# Fitting a minibinder to a Brevundimonas winged helix protein

The surface this binder covered was a mixed one: greasy patches on neighboring helices, bordered by loops and by polar and positively charged side chains. It belonged to a winged helix DNA-binding domain-containing protein from Brevundimonas. All structures here were modeled, so every binding effect is a prediction, not a measurement.

Target sequence: MTAEPSVDPAFSHRLRTGVMAYLSTAEAADFTELALALAAPNNSLSSHLTRLETAGYIELRRGFLGRKPRTRVVLTVTGRAAWERYLGALG

Starting binder, 93 residues: SSSSSSSSLSKEMKALLTNLLVLASRRHNERRRALGGGDDDDDDDDDVAAALSSLTASDFDSDDDLKAVFRDAKQLGIKSYDEFKAWIARRLA

A model of the two together, with the target as the first chain:
């Protein structure tokens, strides 16, 4: 098929790559956990998570922990595979 | 004529890069906030290579997580911070 670029556009931005790297180890994280781990502003993180969700690499599960809203970010099988391809392309 | 490059990364090298990418992204965001820069300009200028280039030897001396990453890099045969940066830059080029 058509040759793909060497870098997946989802990983062109450092914050999206940081999110995927974190999730590759943790597999799932709350939004607040990601924001703290990456020191990321909430609005920027939210936008980039939407980009990753659209690519199919993460799933956003919205809910509540008690009275507090909670968004859980879960790495998909497709996302793990894409991350492994990205790391392989670096090498 | 082209020649084949090195083969796939080892599990240890993948783990090293994974940890480094998390920490570089975090450090870049902290630096951006400290300079008072806005985050309303979200474009392709914020690439991975820029984040990795912003790390300094001082970061690896003062941050326990980055110290651990560099220690792991040394066990994999990388001998200095300058060599580590060059190795990373070659991968991203």
């Amino acid at each position: 098929m058509t040759a793909e670029p060497s870098v997946d556009p989802a990983f062109s931005h450092r914050l999206r790559t940081g999110v995927m790297a974190y999730l590759s180890t943790a597999e799932a994280a709350d939004f607040t956990e990601l924001a703290l781990a990456l020191a990321a502003p909430n609005n920027s993180l939210s936008s980039h998570l939407t980009r990753l969700e659209t690519a199919g690499y993460i799933e956003l599960r919205r809910g509540f922990l008690g009275r507090k809203p909670r968004t859980r970010v879960v790495l998909t099988v497709t996302g793990r595979a894409a991350w492994e391809r990205y790391l392989g392309a670096l090498g | 004529s082209s020649s084949s490059s090195s083969s796939s990364l080892s599990k240890e090298m993948k783990a090293l890069l994974t940890n480094l990418l998390v920490l570089a992204s975090r450090r870049h965001n902290e630096r951006r906030r400290a300079l008072g820069g806005g985050d309303d300009d979200d474009d392709d200028d914020d690439d991975v290579a820029a984040a990795l280039s912003s790390l300094t030897a001082s970061d690896f001396d003062s941050d326990d997580d980055l110290k651990a990453v560099f220690r792991d890099a040394k066990q994999l045969g990388i001998k200095s911070y300058d060599e580590f940066k060059a190795w990373i830059a070659r991968r991203l080029a």

The binder laid its first helix across this surface, with further contacts from an aspartate-rich loop, its second helix and both ends of its chain. A script chose the mutations, adding them in pairs to the best design so far, the current lead.

## The first helix and its neighbors

Swapping in serine in place of Leu17 and threonine in place of Val48 left a far weaker binder in the prediction. Leu17 of the first helix had grazed the target's Leu87 and Leu90, and Val48 of the second had rested on its Thr17. The variant gave no reliable complex to inspect. Both mutations made greasy positions more polar, a plausible cause, and the starting design remained the lead.

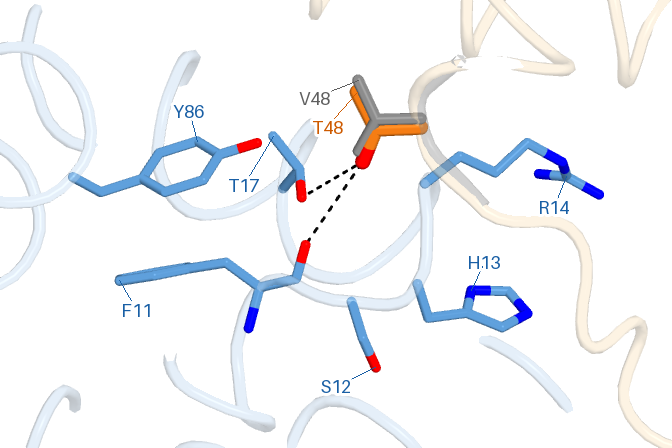
Threonine in place of Val48 near the target's Arg14, Thr17 and Tyr86, with the old side chain gray, the new one orange and target residues blue. The close-ups each come from a single predicted structure, whose polar contacts are dashed; the text goes by what most predictions agree on, which may be fewer bonds.

Computationally, the binder carrying glycine in place of Ser7 and asparagine in place of Ser25 bound better than the start, and it became the current lead. Position 7 made no lasting contact either way. On the first helix, Ser25 had hydrogen-bonded to the backbone of the target's Arg14. Asn25 kept that bond while also bonding to the arginine's side chain and nestling against it. The amide's extra reach was the likelier source of the gain.

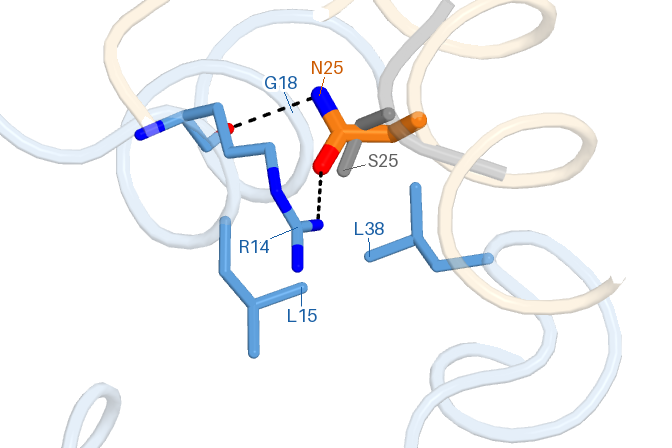
Asparagine in place of Ser25, with the target's Arg14, Leu15, Gly18 and Leu38.

The modeled complex suggested that lysine in place of Arg26 and glutamate in place of Asp39 left binding about the same. Lys26 lay against the target's Ala37 and Leu38, as the arginine had. In the loop, Asp39 had brushed the target's Pro41 and Ser44, whereas Glu39 hydrogen-bonded to its Asn43. The binder's Leu17 slipped off the target's Leu90. Both mutations preserved charge, and neither was kept.

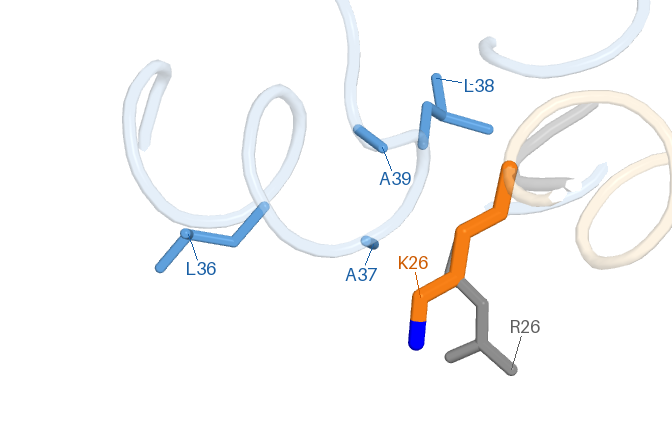
Lysine in place of Arg26, beside the target's Ala37 and Leu38.

The predicted outcome of phenylalanine in place of Val22 and methionine in place of Arg26 was a loss. Val22 had sat against the target's Ala21 and Tyr22. The larger ring kept Tyr22 but traded Ala21 for Ala37 and Leu38, while Met26 held Leu38 and let go of Ala37. The binder's Leu21 also left the target's Thr17. Extra bulk may have nudged the helix out of its seat, and the pair was dropped.

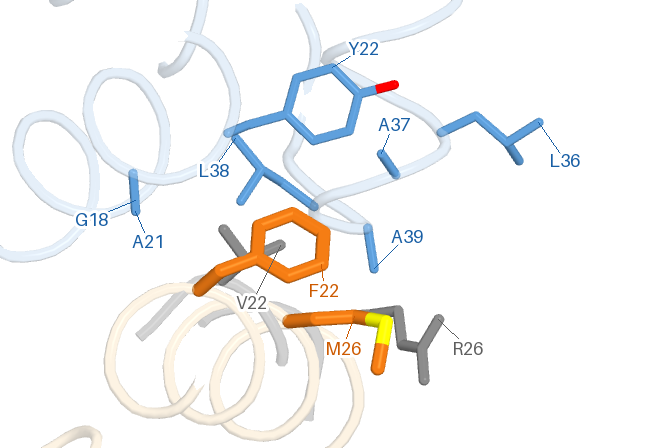
Phenylalanine in place of Val22 and methionine in place of Arg26, with the target's Ala21, Tyr22, Ala37 and Leu38.

Swapping in valine in place of Leu21 and serine in place of Asp47 gave an equally good binder in the model. Leu21 had touched the target's Thr17 and Trp83, and the shorter valine exchanged Trp83 for the target's Ala21. Loop position 47 only skimmed the target's Ser12 and Arg14 in either form. One greasy contact apparently stood in for another, and the current lead stayed.

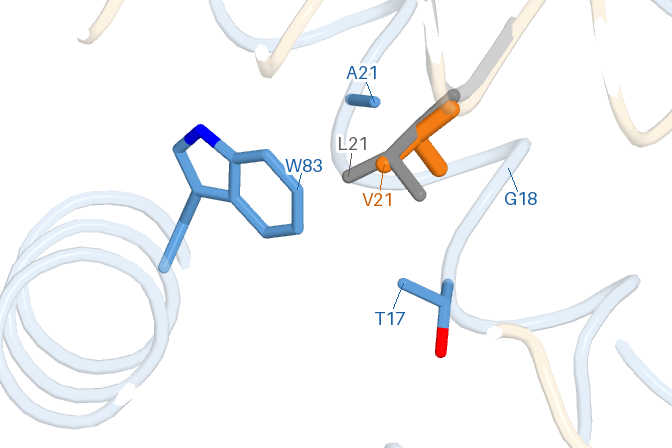
Valine in place of Leu21, near the target's Thr17, Ala21 and Trp83.

## Around the target's Arg14

Computationally, the binder carrying asparagine in place of Asp39 and tyrosine in place of Asp46 bound less well than the current lead. Asp46 of the loop had formed a salt bridge and a backbone hydrogen bond with the target's Arg14. Tyr46 spread across the target's Ser12, His13, Arg14 and Thr17, but lost the charge pairing and moved its backbone bond to Ser12. Asn39 made no steady contact, and the binder's Asn25 lost its bond to the arginine's side chain. Broader coverage seemed a poor trade for those polar links, and the variant was discarded.

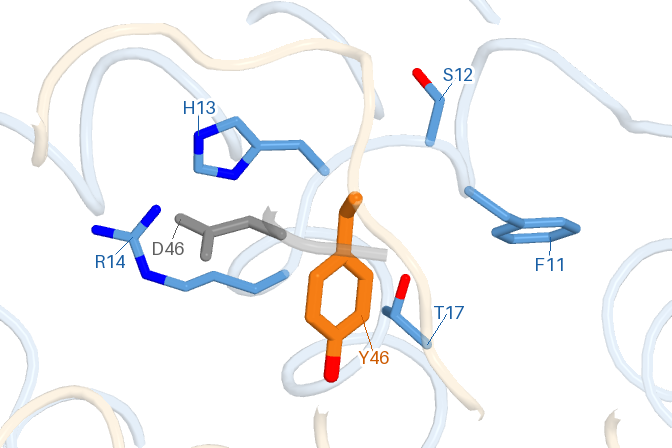
Tyrosine in place of Asp46, with the old binder laid onto the new pose, beside the target's Ser12, His13, Arg14 and Thr17.

Modeling suggested that tryptophan in place of Asn25 and leucine in place of Arg33 greatly loosened binding. Asn25 had been hydrogen-bonded to the target's Arg14, while Arg33, farther along the helix, had only grazed its Ala39. No trustworthy pose emerged, and neither mutation was kept. A large indole probably could not fit where the small amide had.

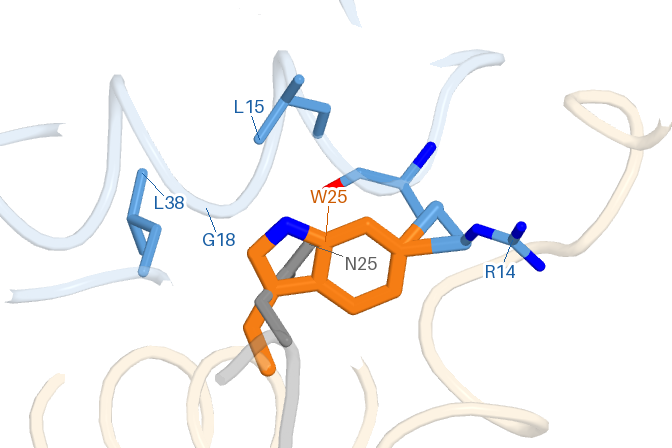
Tryptophan in place of Asn25, with the target's Arg14, Leu15, Gly18 and Leu38.

## The target's C-terminal end and the Arg14 site

The predicted outcome of threonine in place of Asp47 and valine in place of Arg91 was an improvement, and both entered the current lead. Arg91, in the binder's last helix, had made only glancing contact with the target's Leu90 and Gly91. Val91 settled against both and formed a backbone hydrogen bond with Gly91. Thr47 stayed as peripheral as the aspartate. The closer fit at 91 may explain the gain, although the binder's Leu17 and Arg26 lost touch with the target's Leu90 and Ala37, respectively.

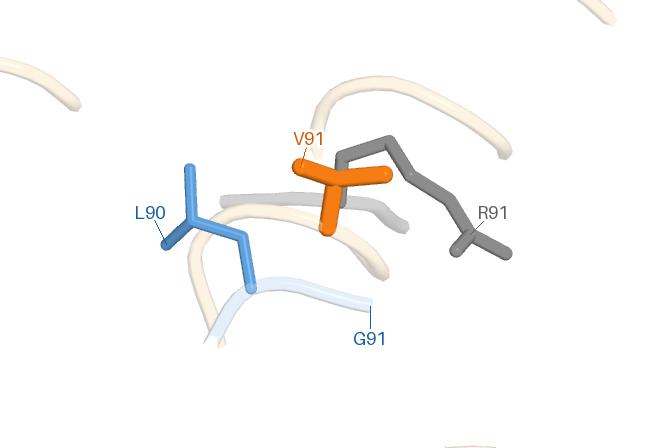
Valine in place of Arg91, beside the target's Leu90 and Gly91.

Swapping in methionine in place of Leu17 and glutamate in place of Ala51 left predicted binding essentially unchanged. Met17 only brushed the target's Leu90. On the second helix, Glu51 kept alanine's contact with the target's Arg14 and added a salt bridge, while the binder's Asn25 shifted its packing from Arg14 to the target's Leu15 and Gly18. The arginine already had an acidic partner, so another perhaps added little. The pair was not carried forward.

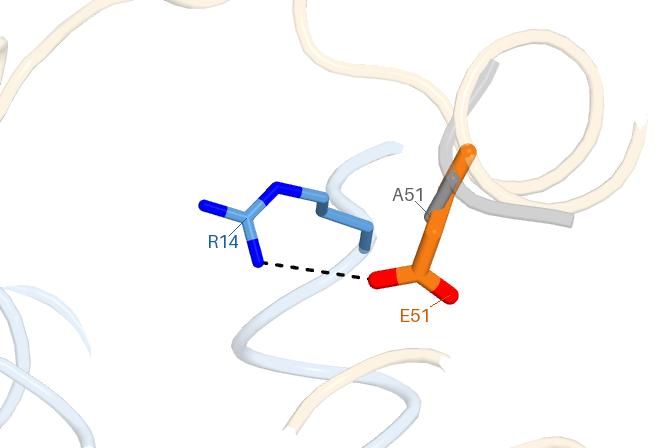
Glutamate in place of Ala51, next to the target's Arg14.

Computationally, the binder carrying leucine in place of Asn25 and glycine in place of Asp44 bound far worse than the current lead. Leucine, close to asparagine in size, still touched the target's Arg14, but the hydrogen bonds were gone. The binder's Asp46 also lost its backbone bond to that arginine, and Ala51 drew away. Loop position 44 had no steady contact before or after, so the missing amide was the likelier cause. Both were dropped.

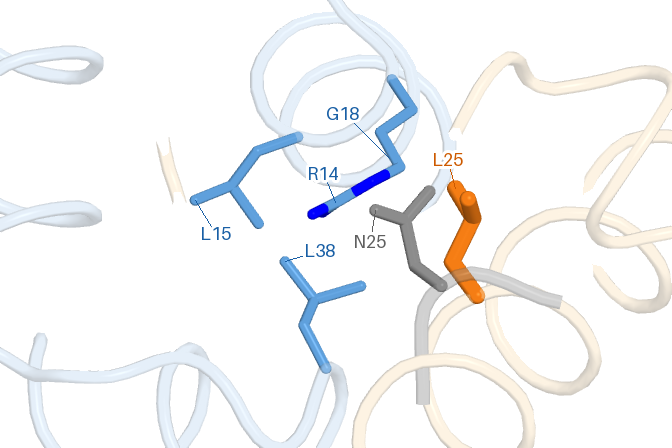
Leucine in place of Asn25, with the target's Arg14, Leu15, Gly18 and Leu38.

The modeled complex suggested that tyrosine in place of both Asn25 and Asp39 sharply loosened binding. Tyr39 rested on the target's Pro41 just as the aspartate had. Tyr25 reached the target's Arg14, Leu15 and Leu38 but made none of asparagine's hydrogen bonds. Along the same helix, Asn29 lost its bond to Arg14 and Arg33 its bond to the backbone of the target's Ala39. The ring seemed to disrupt the surrounding polar network, and the current lead stood.

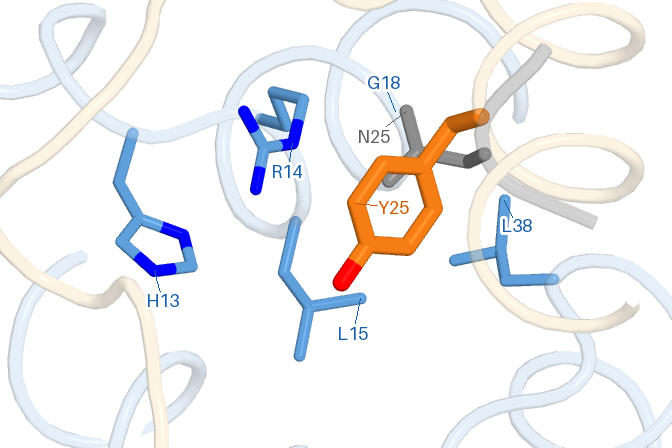
Tyrosine in place of Asn25, among the target's Arg14, Leu15 and Leu38.

The predicted outcome of tyrosine in place of Asn25 and glutamine in place of Glu30 was a heavy loss. The model found no dependable arrangement, and the variant was set aside. Glu30 had scarcely reached the target's Ala39, so suspicion again fell on removing asparagine's bonds to the target's Arg14.

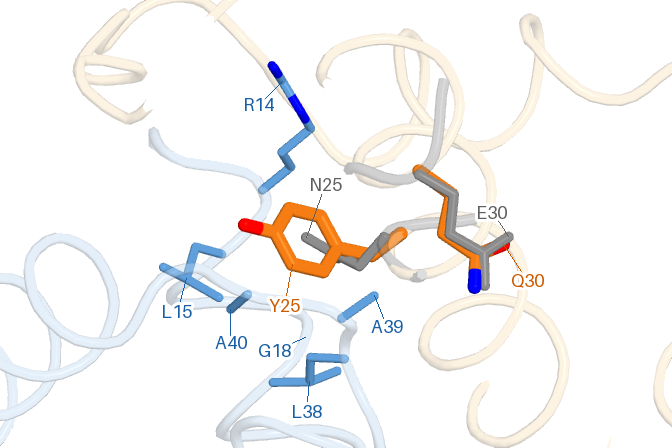
Tyrosine in place of Asn25 and glutamine in place of Glu30, with the target's Arg14, Leu38 and Ala39.

## The target's Leu90 and the binder's acidic loop

Swapping in phenylalanine in place of Leu17 and threonine in place of Asp45 produced a stronger predicted binder, which became the current lead. Where leucine had only grazed the target's Leu87 and Leu90, the ring sat firmly on Leu90. Thr45, like the aspartate, made no lasting contact, but nearby Asp41 and Asp43 gained hydrogen bonds to the target's His48 and Ser12, respectively. The binder's Thr18 also met the target's Trp83. Better hydrophobic reach, a resettled loop or both could have been responsible.

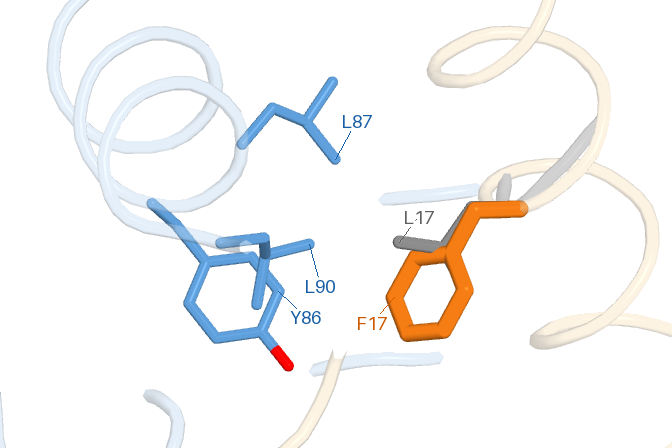
Phenylalanine in place of Leu17, near the target's Tyr86, Leu87 and Leu90.

Computationally, the binder carrying glycine in place of Asp39 and lysine in place of Val91 bound less well than the current lead. Lys91 kept valine's contact with the target's Leu90 and its backbone bond to Gly91. Gly39, however, lost the target's Pro41, and the binder's Asp43 lost its bond to the target's Ser12 and its salt bridges to Arg16 and Arg51. A more flexible loop was a plausible cause, and neither mutation was kept.

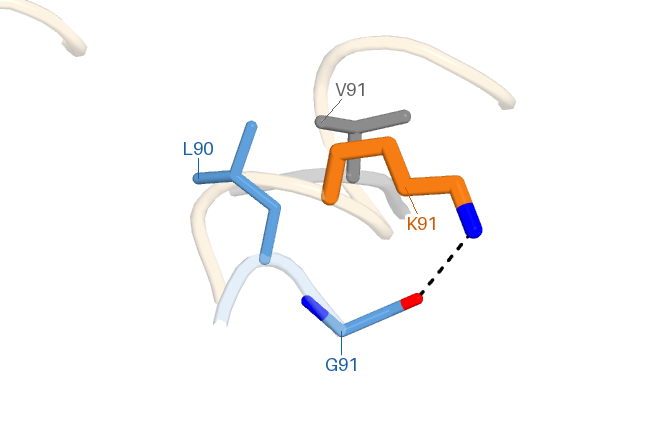
Lysine in place of Val91, beside the target's Leu90 and Gly91.

Modeling suggested that tyrosine in place of Asn25 and histidine in place of Val91 loosened binding drastically. Asparagine had gripped the target's Arg14 and valine its C-terminal end, but the variant yielded no credible complex and was discarded. Tyr25 had fared badly with every partner mutation, so this said little about histidine.

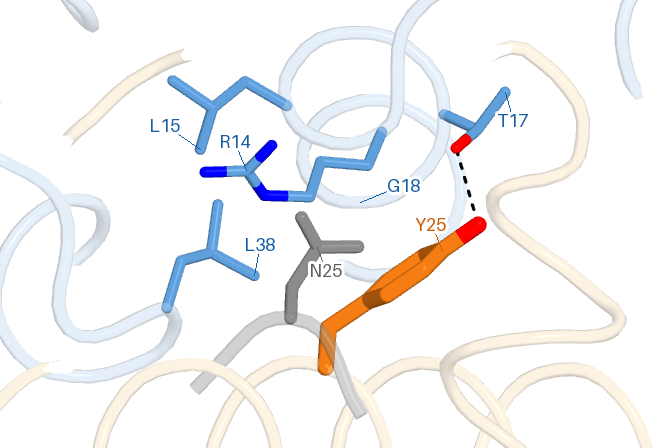
Tyrosine in place of Asn25, with the target's Arg14, Leu15, Gly18 and Leu38.

The predicted outcome of valine in place of Phe17 and arginine in place of Glu30 was a loss, so the current lead stayed. Valine only brushed the target's Leu87 and Leu90, giving up the ring's firm contact. Arg30 leaned more closely on the target's Ala39 than glutamate had, but the binder's Asp41 lost its bond to the target's His48, and Asp43 parted from Ser12 and Arg16. The shorter side chain, the charge reversal or both may have been at fault.

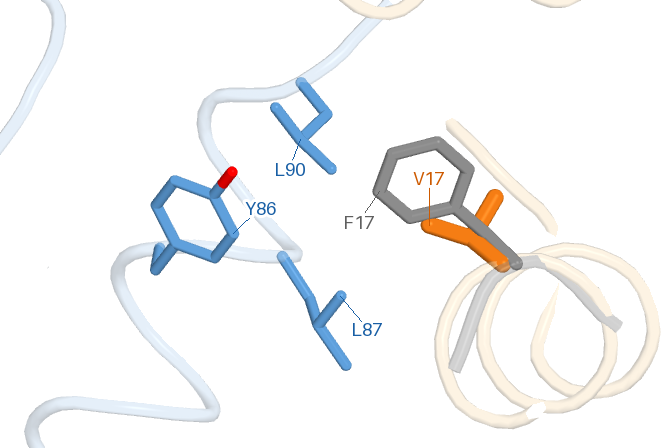
Valine in place of Phe17, near the target's Leu87 and Leu90.

## What this target wants

The best design carried Gly7, Phe17, Asn25, Thr45, Thr47 and Val91. It was predicted to bind far better than the start, with a confidently modeled interface.

Final binder: SSSSSSGSLSKEMKALFTNLLVLANRRHNERRRALGGGDDDDDDTDTVAAALSSLTASDFDSDDDLKAVFRDAKQLGIKSYDEFKAWIARVLA

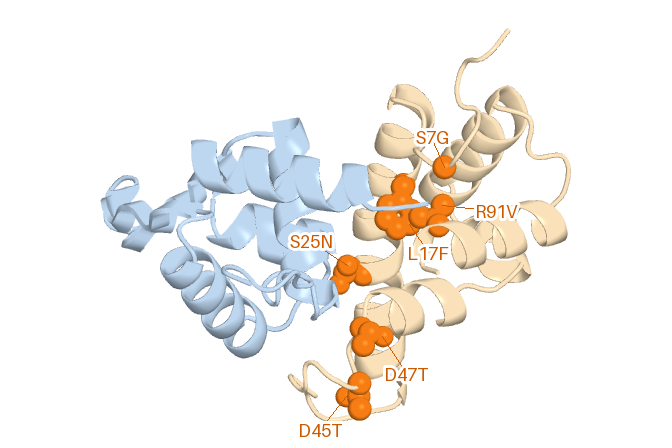
The final complex, with the target pale blue, the binder pale orange and side chains that differ from the start as orange spheres.

The predictions favor a polar grip on the target's Arg14, with small amides at binder positions 25 and 29 and an aspartate at 46. Aspartates at 41 and 43 extend that grip, the former to the target's Ser44 and His48 and the latter to its Ser12, Arg16 and Arg51.

Alongside, they favor modest side chains at binder positions 18, 21, 22 and 48, aliphatic at the last three, over the target's Thr17, Ala21, Tyr22 and Trp83. Position 26 appears to suit arginine or lysine against the target's Leu38, while phenylalanine at 17 and valine at 91 cover its Leu90.

Above all, the models argue against aromatic or purely greasy side chains at 25. Less firmly, because mutations came in pairs, they disfavor rings at 22 and 46, small residues at 17 and glycine at 39.